Interviewer: The target is an acyl-CoA thioesterase from Betaproteobacteria: MHRLSMESSKQVVTQRGTTPAPYYANSGPVMHEVLMPVRWGDMDAFAHVNNTVYFRFMEQCRIEWFLKIGAHIEQSDIVPMLVGADCRFIRAIKHPAVARVTIAVGDVGPKVVQTPHEIWVDDTLCAVGDCKIVWISQAANKAIALPEDIRARLVAR

The starting nanobody, numbered sequentially along its chain, is: QVQLQESGGGLVQAGGSLRLSCAASGYTFTDYPHGWYRQAPGKEREFVAAITRHGYLIYADSVKGRFTISRDNAKNTVYLQMNSLKPEDTAVYYCAAIRSSGIFTMYWGQGTQVTVSS

Predicted complex (target, then binder):
């Protein structure tokens, strides 16, 4: 979704118009979302949600989605592994707030799956993230080609 | 070594209640999400409920409002309170410890049978 932001409510000099992040903005349909109340303890000394907490938000959403779709292969040593994560911080979040965290499926390569995230408070997009997942054989200790049954689960709605 | 032992299964009439327990040992209990899955004969194992290490609760749509997952960190135990049971809830119920940081993997208990008679 190409989000409306503070820009749509006012003709401000938009960081979105100058921001090179079409990868984050062009994710596929939202596959899962979670509402996460922001805790007072999530705040740093500058009275904003600590930047590391945004990765916890993304992890929570990803875990819930993985549980629902069965991202592991039962009775095998083949498991998903996070191999990259980054986050662009757009607007600070302060307590009290409820973060709405989404996950989508971006590029699905031969081995690497991109899972873009968005973090919203009300109608304000506060952060966008990008996580990269591979499936590994634990016995071989290496990434493998994306199993076909996993590929099917990632795109099923 | 991770060990999970379920208990509390049994036979119950439709509309009744059961409470499952899962005693955990061999790892730092509070570092991991825990969950319940179930498997009916001839079906794939399906997700029922989970509690994350930060205390967030996740339920399958089919059990939402009827089942409650909880834990007691002092006893290293996860619970599933099952109310308003239906015959379609009949299954072997499995406790799981979920490794979710980096690598996503599941450690399973042996399962406990729940049978709901109509």
């Amino acid at each position: 979704m190409h989000r409306l932001s503070m820009e749509s409510s006012k003709q401000v000099v938009t960081q979105r118009g100058t921001t090179p992040a079409p990868y984050y903005a062009n994710s596929g349909p939202v596959m899962h979302e979670v509402l996460m109340p922001v805790r007072w303890g999530d705040m740093d000394a500058f009275a904003h949600v600590n930047n590391t907490v945004y990765f916890r938000f993304m992890e929570q959403c990803r875990i819930e989605w993985f549980l629902k779709i069965g991202a592991h292969i039962e009775q095998s040593d083949i498991v998903p592994m996070l191999v990259g994560a980054d986050c662009r911080f757009i607007r600070a979040i302060k307590h009290p707030a409820v973060a709405r965290v989404t996950i989508a499926v971006g590029d699905v390569g031969p081995k690497v799956v991109q899972t873009p995230h968005e973090i919203w408070v009300d109608d304000t997009l506060c952060a966008v993230g990008d996580c990269k997942i591979v499936w590994i054989s634990q016995a071989a200790n290496k990434a493998i080609a994306l199993p076909e049954d996993i590929r099917a689960r990632l795109v099923a709605r | 070594q991770v060990q999970l032992q379920e208990s509390g299964g049994g036979l119950v009439q439709a509309g009744g209640s059961l409470r499952l327990s899962c005693a955990a040992s061999g790892y730092t209990f509070t570092d991991y999400p825990h969950g319940w899955y179930r498997q009916a004969p001839g079906k794939e194992r399906e997700f029922v409920a989970a509690i994350t290490r930060h205390g967030y609760l996740i339920y399958a749509d089919s059990v939402k409002g009827r089942f409650t997952i909880s834990r007691d960190n002092a006893k290293n135990t996860v619970y599933l309170q099952m109310n308003s049971l239906k015959p379609e809830d009949t299954a072997v119920y499995y406790c799981a410890a979920i490794r979710s940081s980096g690598i996503f993997t599941m450690y399973w208990g042996q399962g406990t049978q729940v049978t709901v008679s109509s």

Designer: All structures and binding outcomes here come from computed models of the complex, not from measurements.

Interviewer: What does Tyr56→Phe do in the nanobody's CDR2?

Designer: It is predicted to impair binding. The replacement removes a hydroxyl, but neither version docks reliably, so contacts cannot explain the difference. The starting design remains the parent.

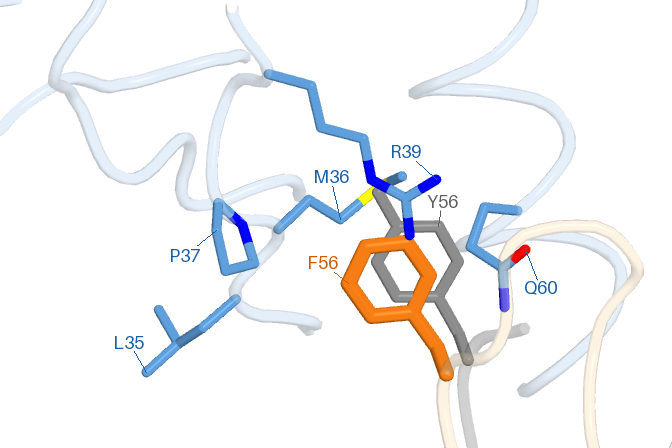
Tyr56→Phe near target Leu35, Met36 and Gln60, with the old side chain gray, the new one orange and target residues blue. Each close-up shows one of several predicted models, with close polar atoms joined by dashes; the description keeps to bonds found in a majority of the models.

Interviewer: And Tyr56→Arg?

Designer: Predicted affinity is much higher, and this variant becomes the parent. A credible pose emerges, with Arg56 lying against target Val34 and Glu64, hydrogen-bonding to the Leu35 backbone and forming a salt bridge with Glu64. That charge pairing, which neither aromatic residue offers, probably helps anchor the loop.

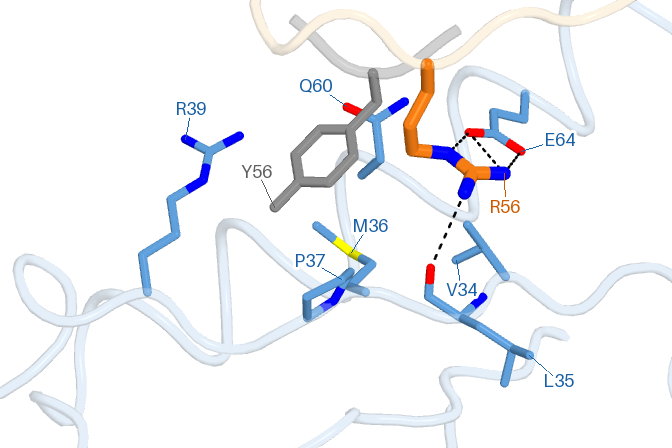
Tyr56→Arg with target Val34, Leu35 and Glu64.

Interviewer: What about Gly102→Leu in CDR3?

Designer: This is predicted to improve binding and is carried forward. Leucine keeps glycine's backbone hydrogen bond with target Leu82 and adds a side chain against Met81 and Leu82, plausibly covering nonpolar surface on that strand. Framework Phe47 also gains contact with target Lys68.

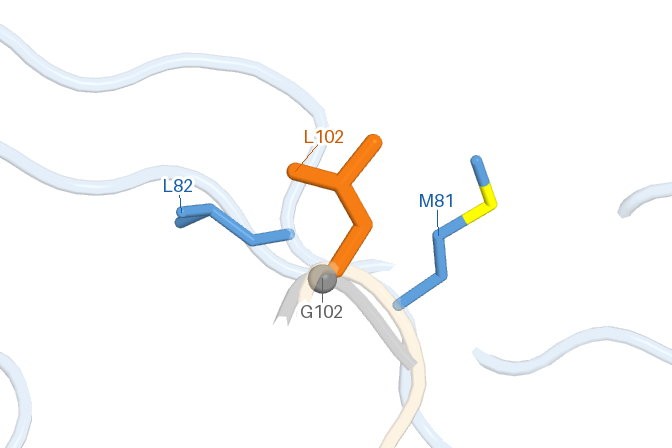
Gly102→Leu beside target Met81 and Leu82.

Interviewer: Next door, how does Ile103→Val fare?

Designer: Predicted affinity is essentially unchanged, so the parent stays. The shorter valine still meets target Val79 and Met81 but no longer reaches Ile136, suggesting that contact is dispensable.

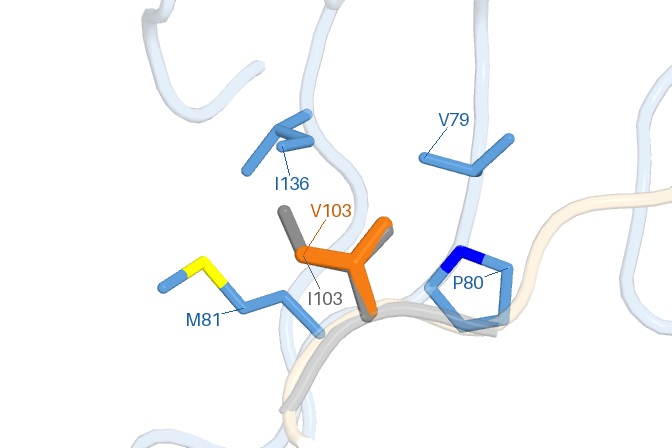
Ile103→Val with target Val79, Met81 and Ile136.

Interviewer: And Phe104→Pro?

Designer: It is predicted to impair binding severely and is dropped. Phe104 nestles among target Phe66, Leu67, His72 and Pro80, with a backbone hydrogen bond to Pro80. Proline loses both interactions with Pro80, and the pose shifts so that its backbone bonds with target Ile73 instead. Its missing amide hydrogen may be what disrupts the original pairing.

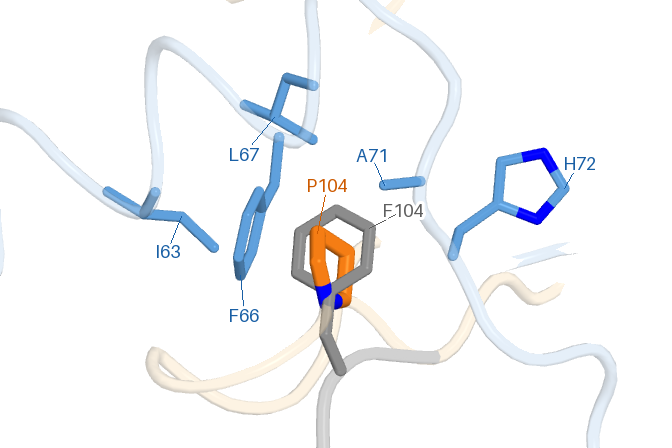
Phe104→Pro near target Phe66, Leu67 and His72, with the old binder laid onto the new pose.

Interviewer: What happens with Thr52→Lys + Leu102→Phe + Phe104→Asp + Thr105→Ser?

Designer: Predicted affinity is far lower, with no dependable pose, so the parent stands. Positions 52 and 105 had only glancing contacts, while 102 and 104 held the target strand. Putting aspartate into Phe104's nonpolar site is a plausible cause, though no replacement is isolated.

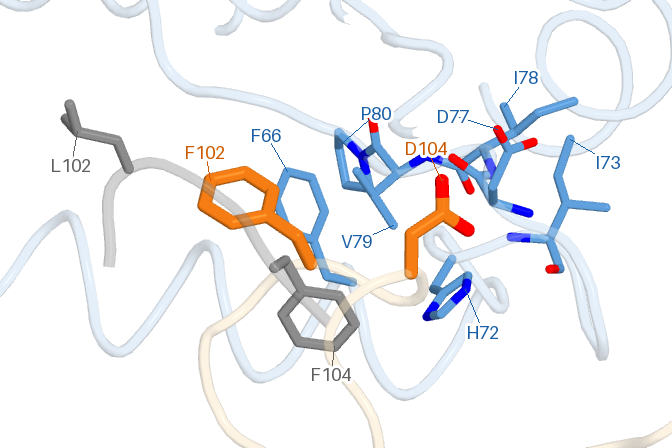
Phe104→Asp and Leu102→Phe laid onto the parent's pose, near target Phe66, His72 and Pro80.

Interviewer: And Arg56→Lys + Ile58→Val + Leu102→Tyr + Ile103→Asp?

Designer: This set is predicted to impair binding greatly and is discarded. The model cannot place it reliably. In the parent, Arg56 and Ile58 meet target Glu64, while Leu102 and Ile103 cover the nonpolar strand. Aspartate seems ill suited to that strand, but any of these replacements could contribute.

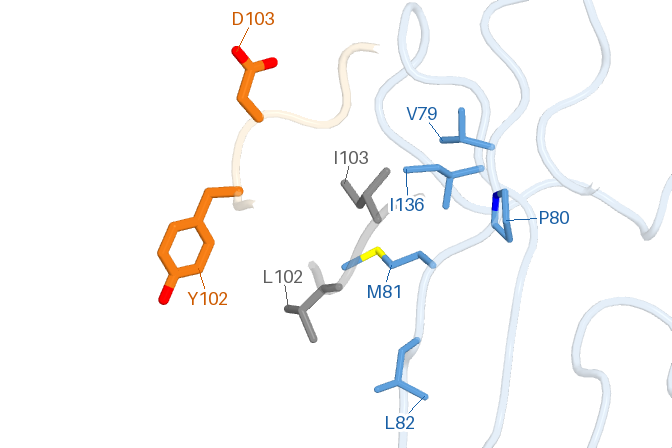
Leu102→Tyr and Ile103→Asp laid onto the parent's pose, beside target Val79, Met81 and Leu82.

Interviewer: How about His54→Arg + Leu102→Trp + Ile103→Phe + Thr105→Leu?

Designer: Predicted affinity is lower, so none is kept. His54 only brushed target Arg39, whereas Arg54 brings positive charge close to the target's Arg39 and Arg56. Trp102 loses target Met81 and Phe103 loses Ile136, although Leu105 settles against Val79. Repulsion and poorer fit may both matter.

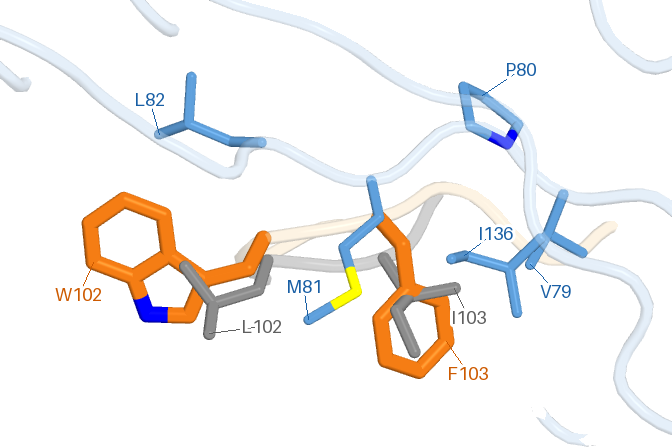
Ile103→Phe and Leu102→Trp with target Met81, Leu82 and Ile136.

Interviewer: What of Ile58→Asp + Ser100→Thr + Ser101→Gly + Leu102→Phe?

Designer: A steep fall in affinity is predicted, with no trustworthy pose, and the parent stays. Ile58 rested against target Glu64, which could repel an aspartate. The parent's contacts from Ser100 to target Ile63 and from Leu102 to the strand may also be disturbed.

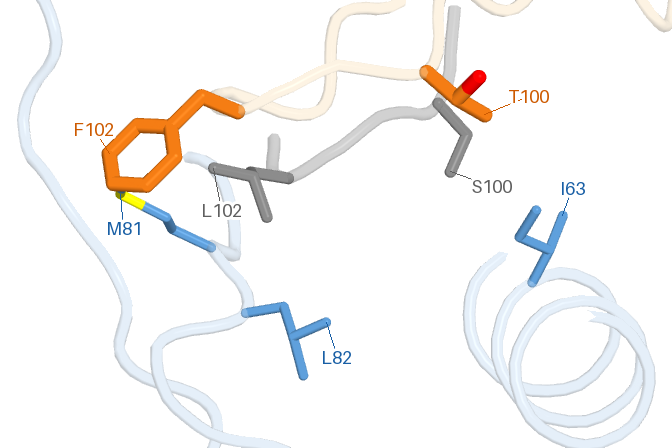
Leu102→Phe and Ser100→Thr laid onto the parent's pose, near target Ile63, Met81 and Leu82.

Interviewer: And Ser101→Gly alone?

Designer: On its own it is predicted to improve binding, giving a new parent. Both residues merely graze target Glu59, so contacts don't explain the gain. Glycine's backbone freedom may help the loop settle.

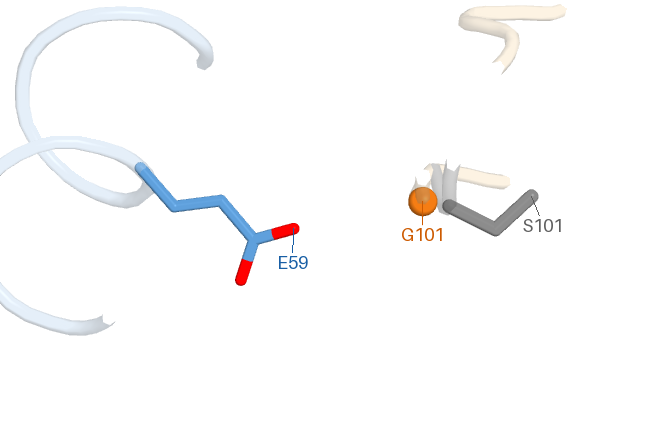
Ser101→Gly near target Glu59.

Interviewer: What does Ser100→Pro do?

Designer: Predicted affinity drops, and serine stays. Ser100 sits against target Ile63, while proline makes no lasting contact here. The nanobody's Met106 also loses its backbone hydrogen bond to target His72, hinting that the effect spreads along the loop.

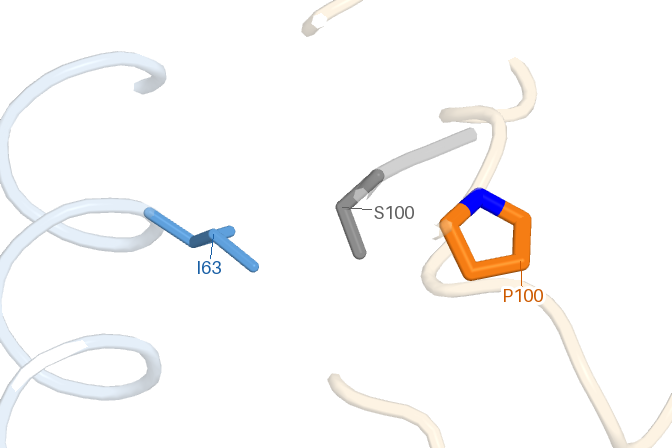
Ser100→Pro near target Ile63.

Interviewer: And Gly101→Asp?

Designer: It is predicted to impair binding sharply and is not adopted. Contact with target Glu59 remains marginal, but neighboring negative charges could repel, and glycine's flexibility is gone. Both Phe104 and Met106 of the nanobody lose interactions with target His72.

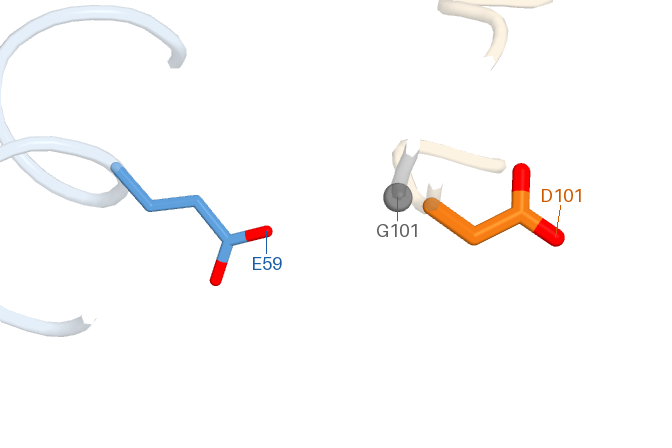
Gly101→Asp near target Glu59.

Interviewer: How does Pro33→Phe + His54→Asp + Ile103→Met + Phe104→Leu fare?

Designer: Predicted affinity is higher, and all four enter the parent. In CDR1, Phe33 reaches target Ile63, where proline had no steady contact. Leu104 also gains Ile63 and keeps Phe66 and the Pro80 backbone bond, while giving up Leu67, Ala71 and His72. Met103 retains target Val79 and Met81, and Asp54 has no persistent partner. Better coverage of Ile63 may help, but the credit cannot be divided.

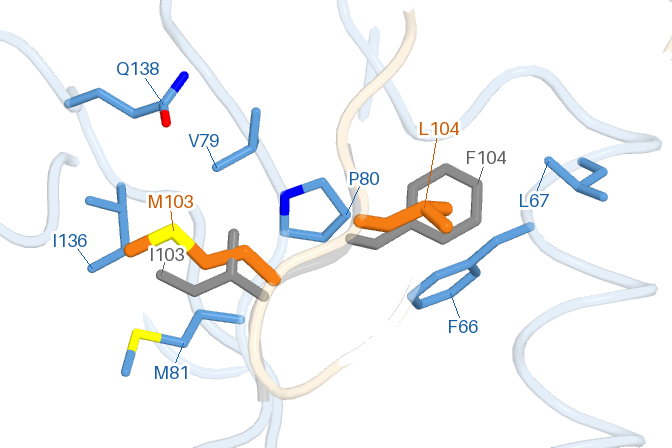
Phe104→Leu and Ile103→Met with target Phe66, Val79, Pro80 and Met81.

Interviewer: What about Ile58→Leu?

Designer: Binding is predicted to stay about level, so isoleucine remains. Leucine keeps contact with target Glu64 and loses Lys68, while the nanobody's Arg56 regains target Val34. Either branched nonpolar side chain seems to serve.

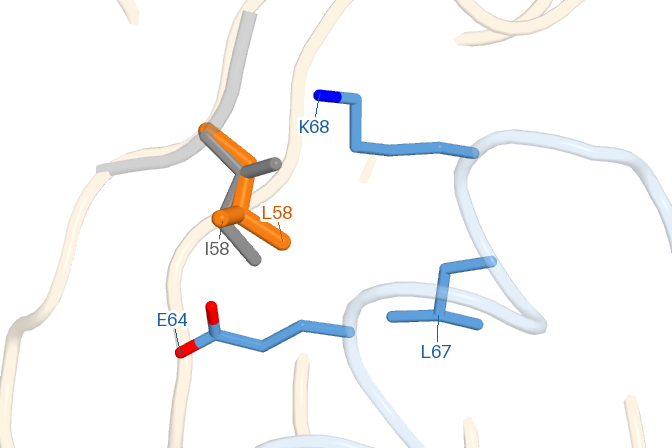
Ile58→Leu with target Glu64 and Lys68.

Interviewer: And Phe29→Ile + Ile98→Val + Ser100→Pro + Thr105→Arg?

Designer: Together they are predicted to improve binding, and they become the parent. Pro100 now rests on target Glu59 and Ile63, where serine had come to make only faint contact. The nanobody's Phe33 and Thr52 gain target Gln60, and Thr52 also meets Glu64. Val98 keeps target Leu67, Arg105 skims the surface and Ile29 stays clear. Given its earlier result, proline's fit appears to depend on the surrounding sequence.

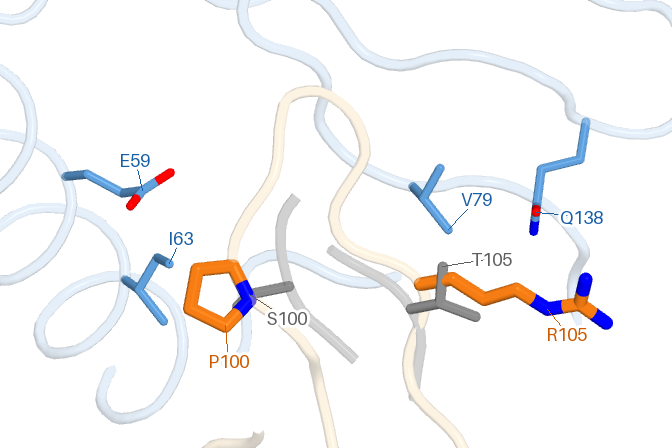
Ser100→Pro and Thr105→Arg with target Glu59, Ile63, Val79 and Gln138.

Interviewer: What happens on reverting with Met103→Ile?

Designer: There is no appreciable change in predicted affinity, and methionine stays. Isoleucine keeps target Val79 and trades Gln138 for Met81 and Ile136. This position apparently accepts several aliphatic shapes.

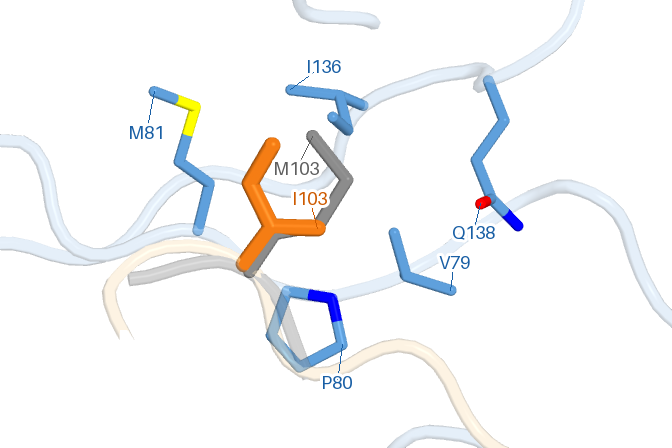
Met103→Ile with target Val79, Met81, Ile136 and Gln138.

Interviewer: And Phe33→Thr + Arg53→His + Gly101→Arg + Arg105→Val?

Designer: The combination is predicted to impair binding and is set aside. Thr33 keeps target Leu67 but loses Gln60 and Ile63. His53 gives up a salt bridge to target Glu59, although Arg101 forms one in place of glycine's backbone bond. Val105 remains peripheral. Thr52 and Asp54 also let go of target Gln60, so a looser hold on that helix may be responsible.

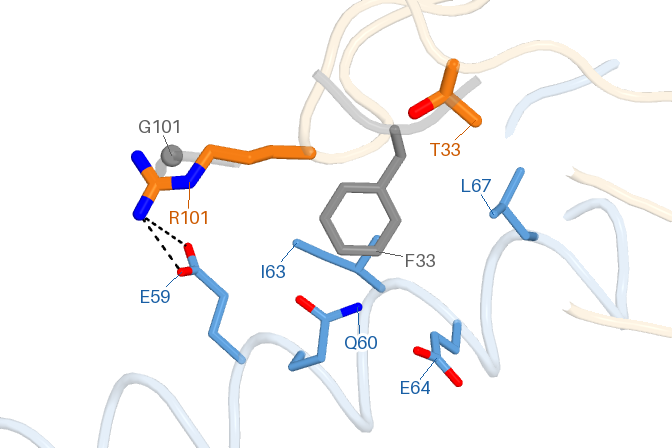
Phe33→Thr and Gly101→Arg with target Glu59, Gln60, Ile63 and Leu67.

Interviewer: What about Leu104→Trp?

Designer: Predicted affinity is lower, so leucine stays. Tryptophan preserves contact with target Phe66 and the Pro80 backbone bond but loses Ile63, and the nanobody's Thr52 slips off target Gln60. The large ring may fit less well between helix and strand.

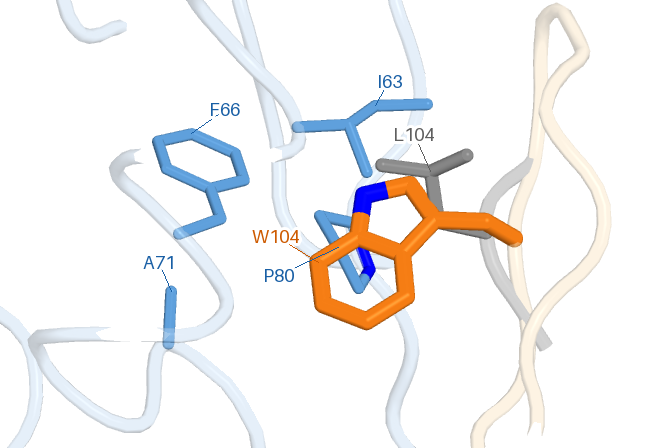
Leu104→Trp with target Ile63, Phe66 and Pro80.

Interviewer: Which design comes out best overall?

Designer: The standing parent, with a confidently modelled interface and far higher predicted affinity than the start: QVQLQESGGGLVQAGGSLRLSCAASGYTITDYFHGWYRQAPGKEREFVAAITRDGRLIYADSVKGRFTISRDNAKNTVYLQMNSLKPEDTAVYYCAAVRPGLMLRMYWGQGTQVTVSS

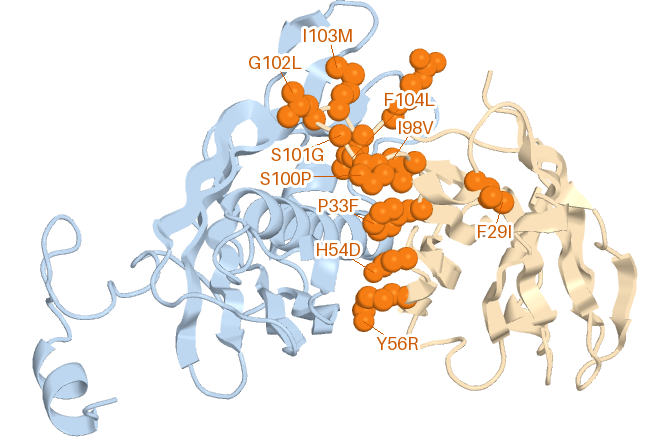
The final complex, with the target pale blue, the binder pale orange and side chains that differ from the start as orange spheres.

Interviewer: So what does this target want from a binder?

Designer: The predictions favor gripping the helix from Glu59 to Lys68 together with the strand from Val79 to Leu82. The helix's acidic residues suit arginine partners: binder Arg56 for Glu64, the clearest single gain, and Arg53 for Glu59. Its nonpolar face, target Ile63, Phe66 and Leu67, is covered by binder Phe33, Phe47, Val98, Pro100 and Leu104.

Along the strand, the models favor backbone hydrogen bonds from binder positions 102 and 104 to target Leu82 and Pro80, with leucines at both and an aliphatic residue at 103. Glycine is favored at 101, and isoleucine or leucine at 58.

They disfavor aspartate at binder position 101, and proline or tryptophan at 104. With less certainty, because those replacements came in groups, they also argue against aspartate at 58, 103 or 104, aromatic rings at 102, and positive charge at 54 near the target's arginines.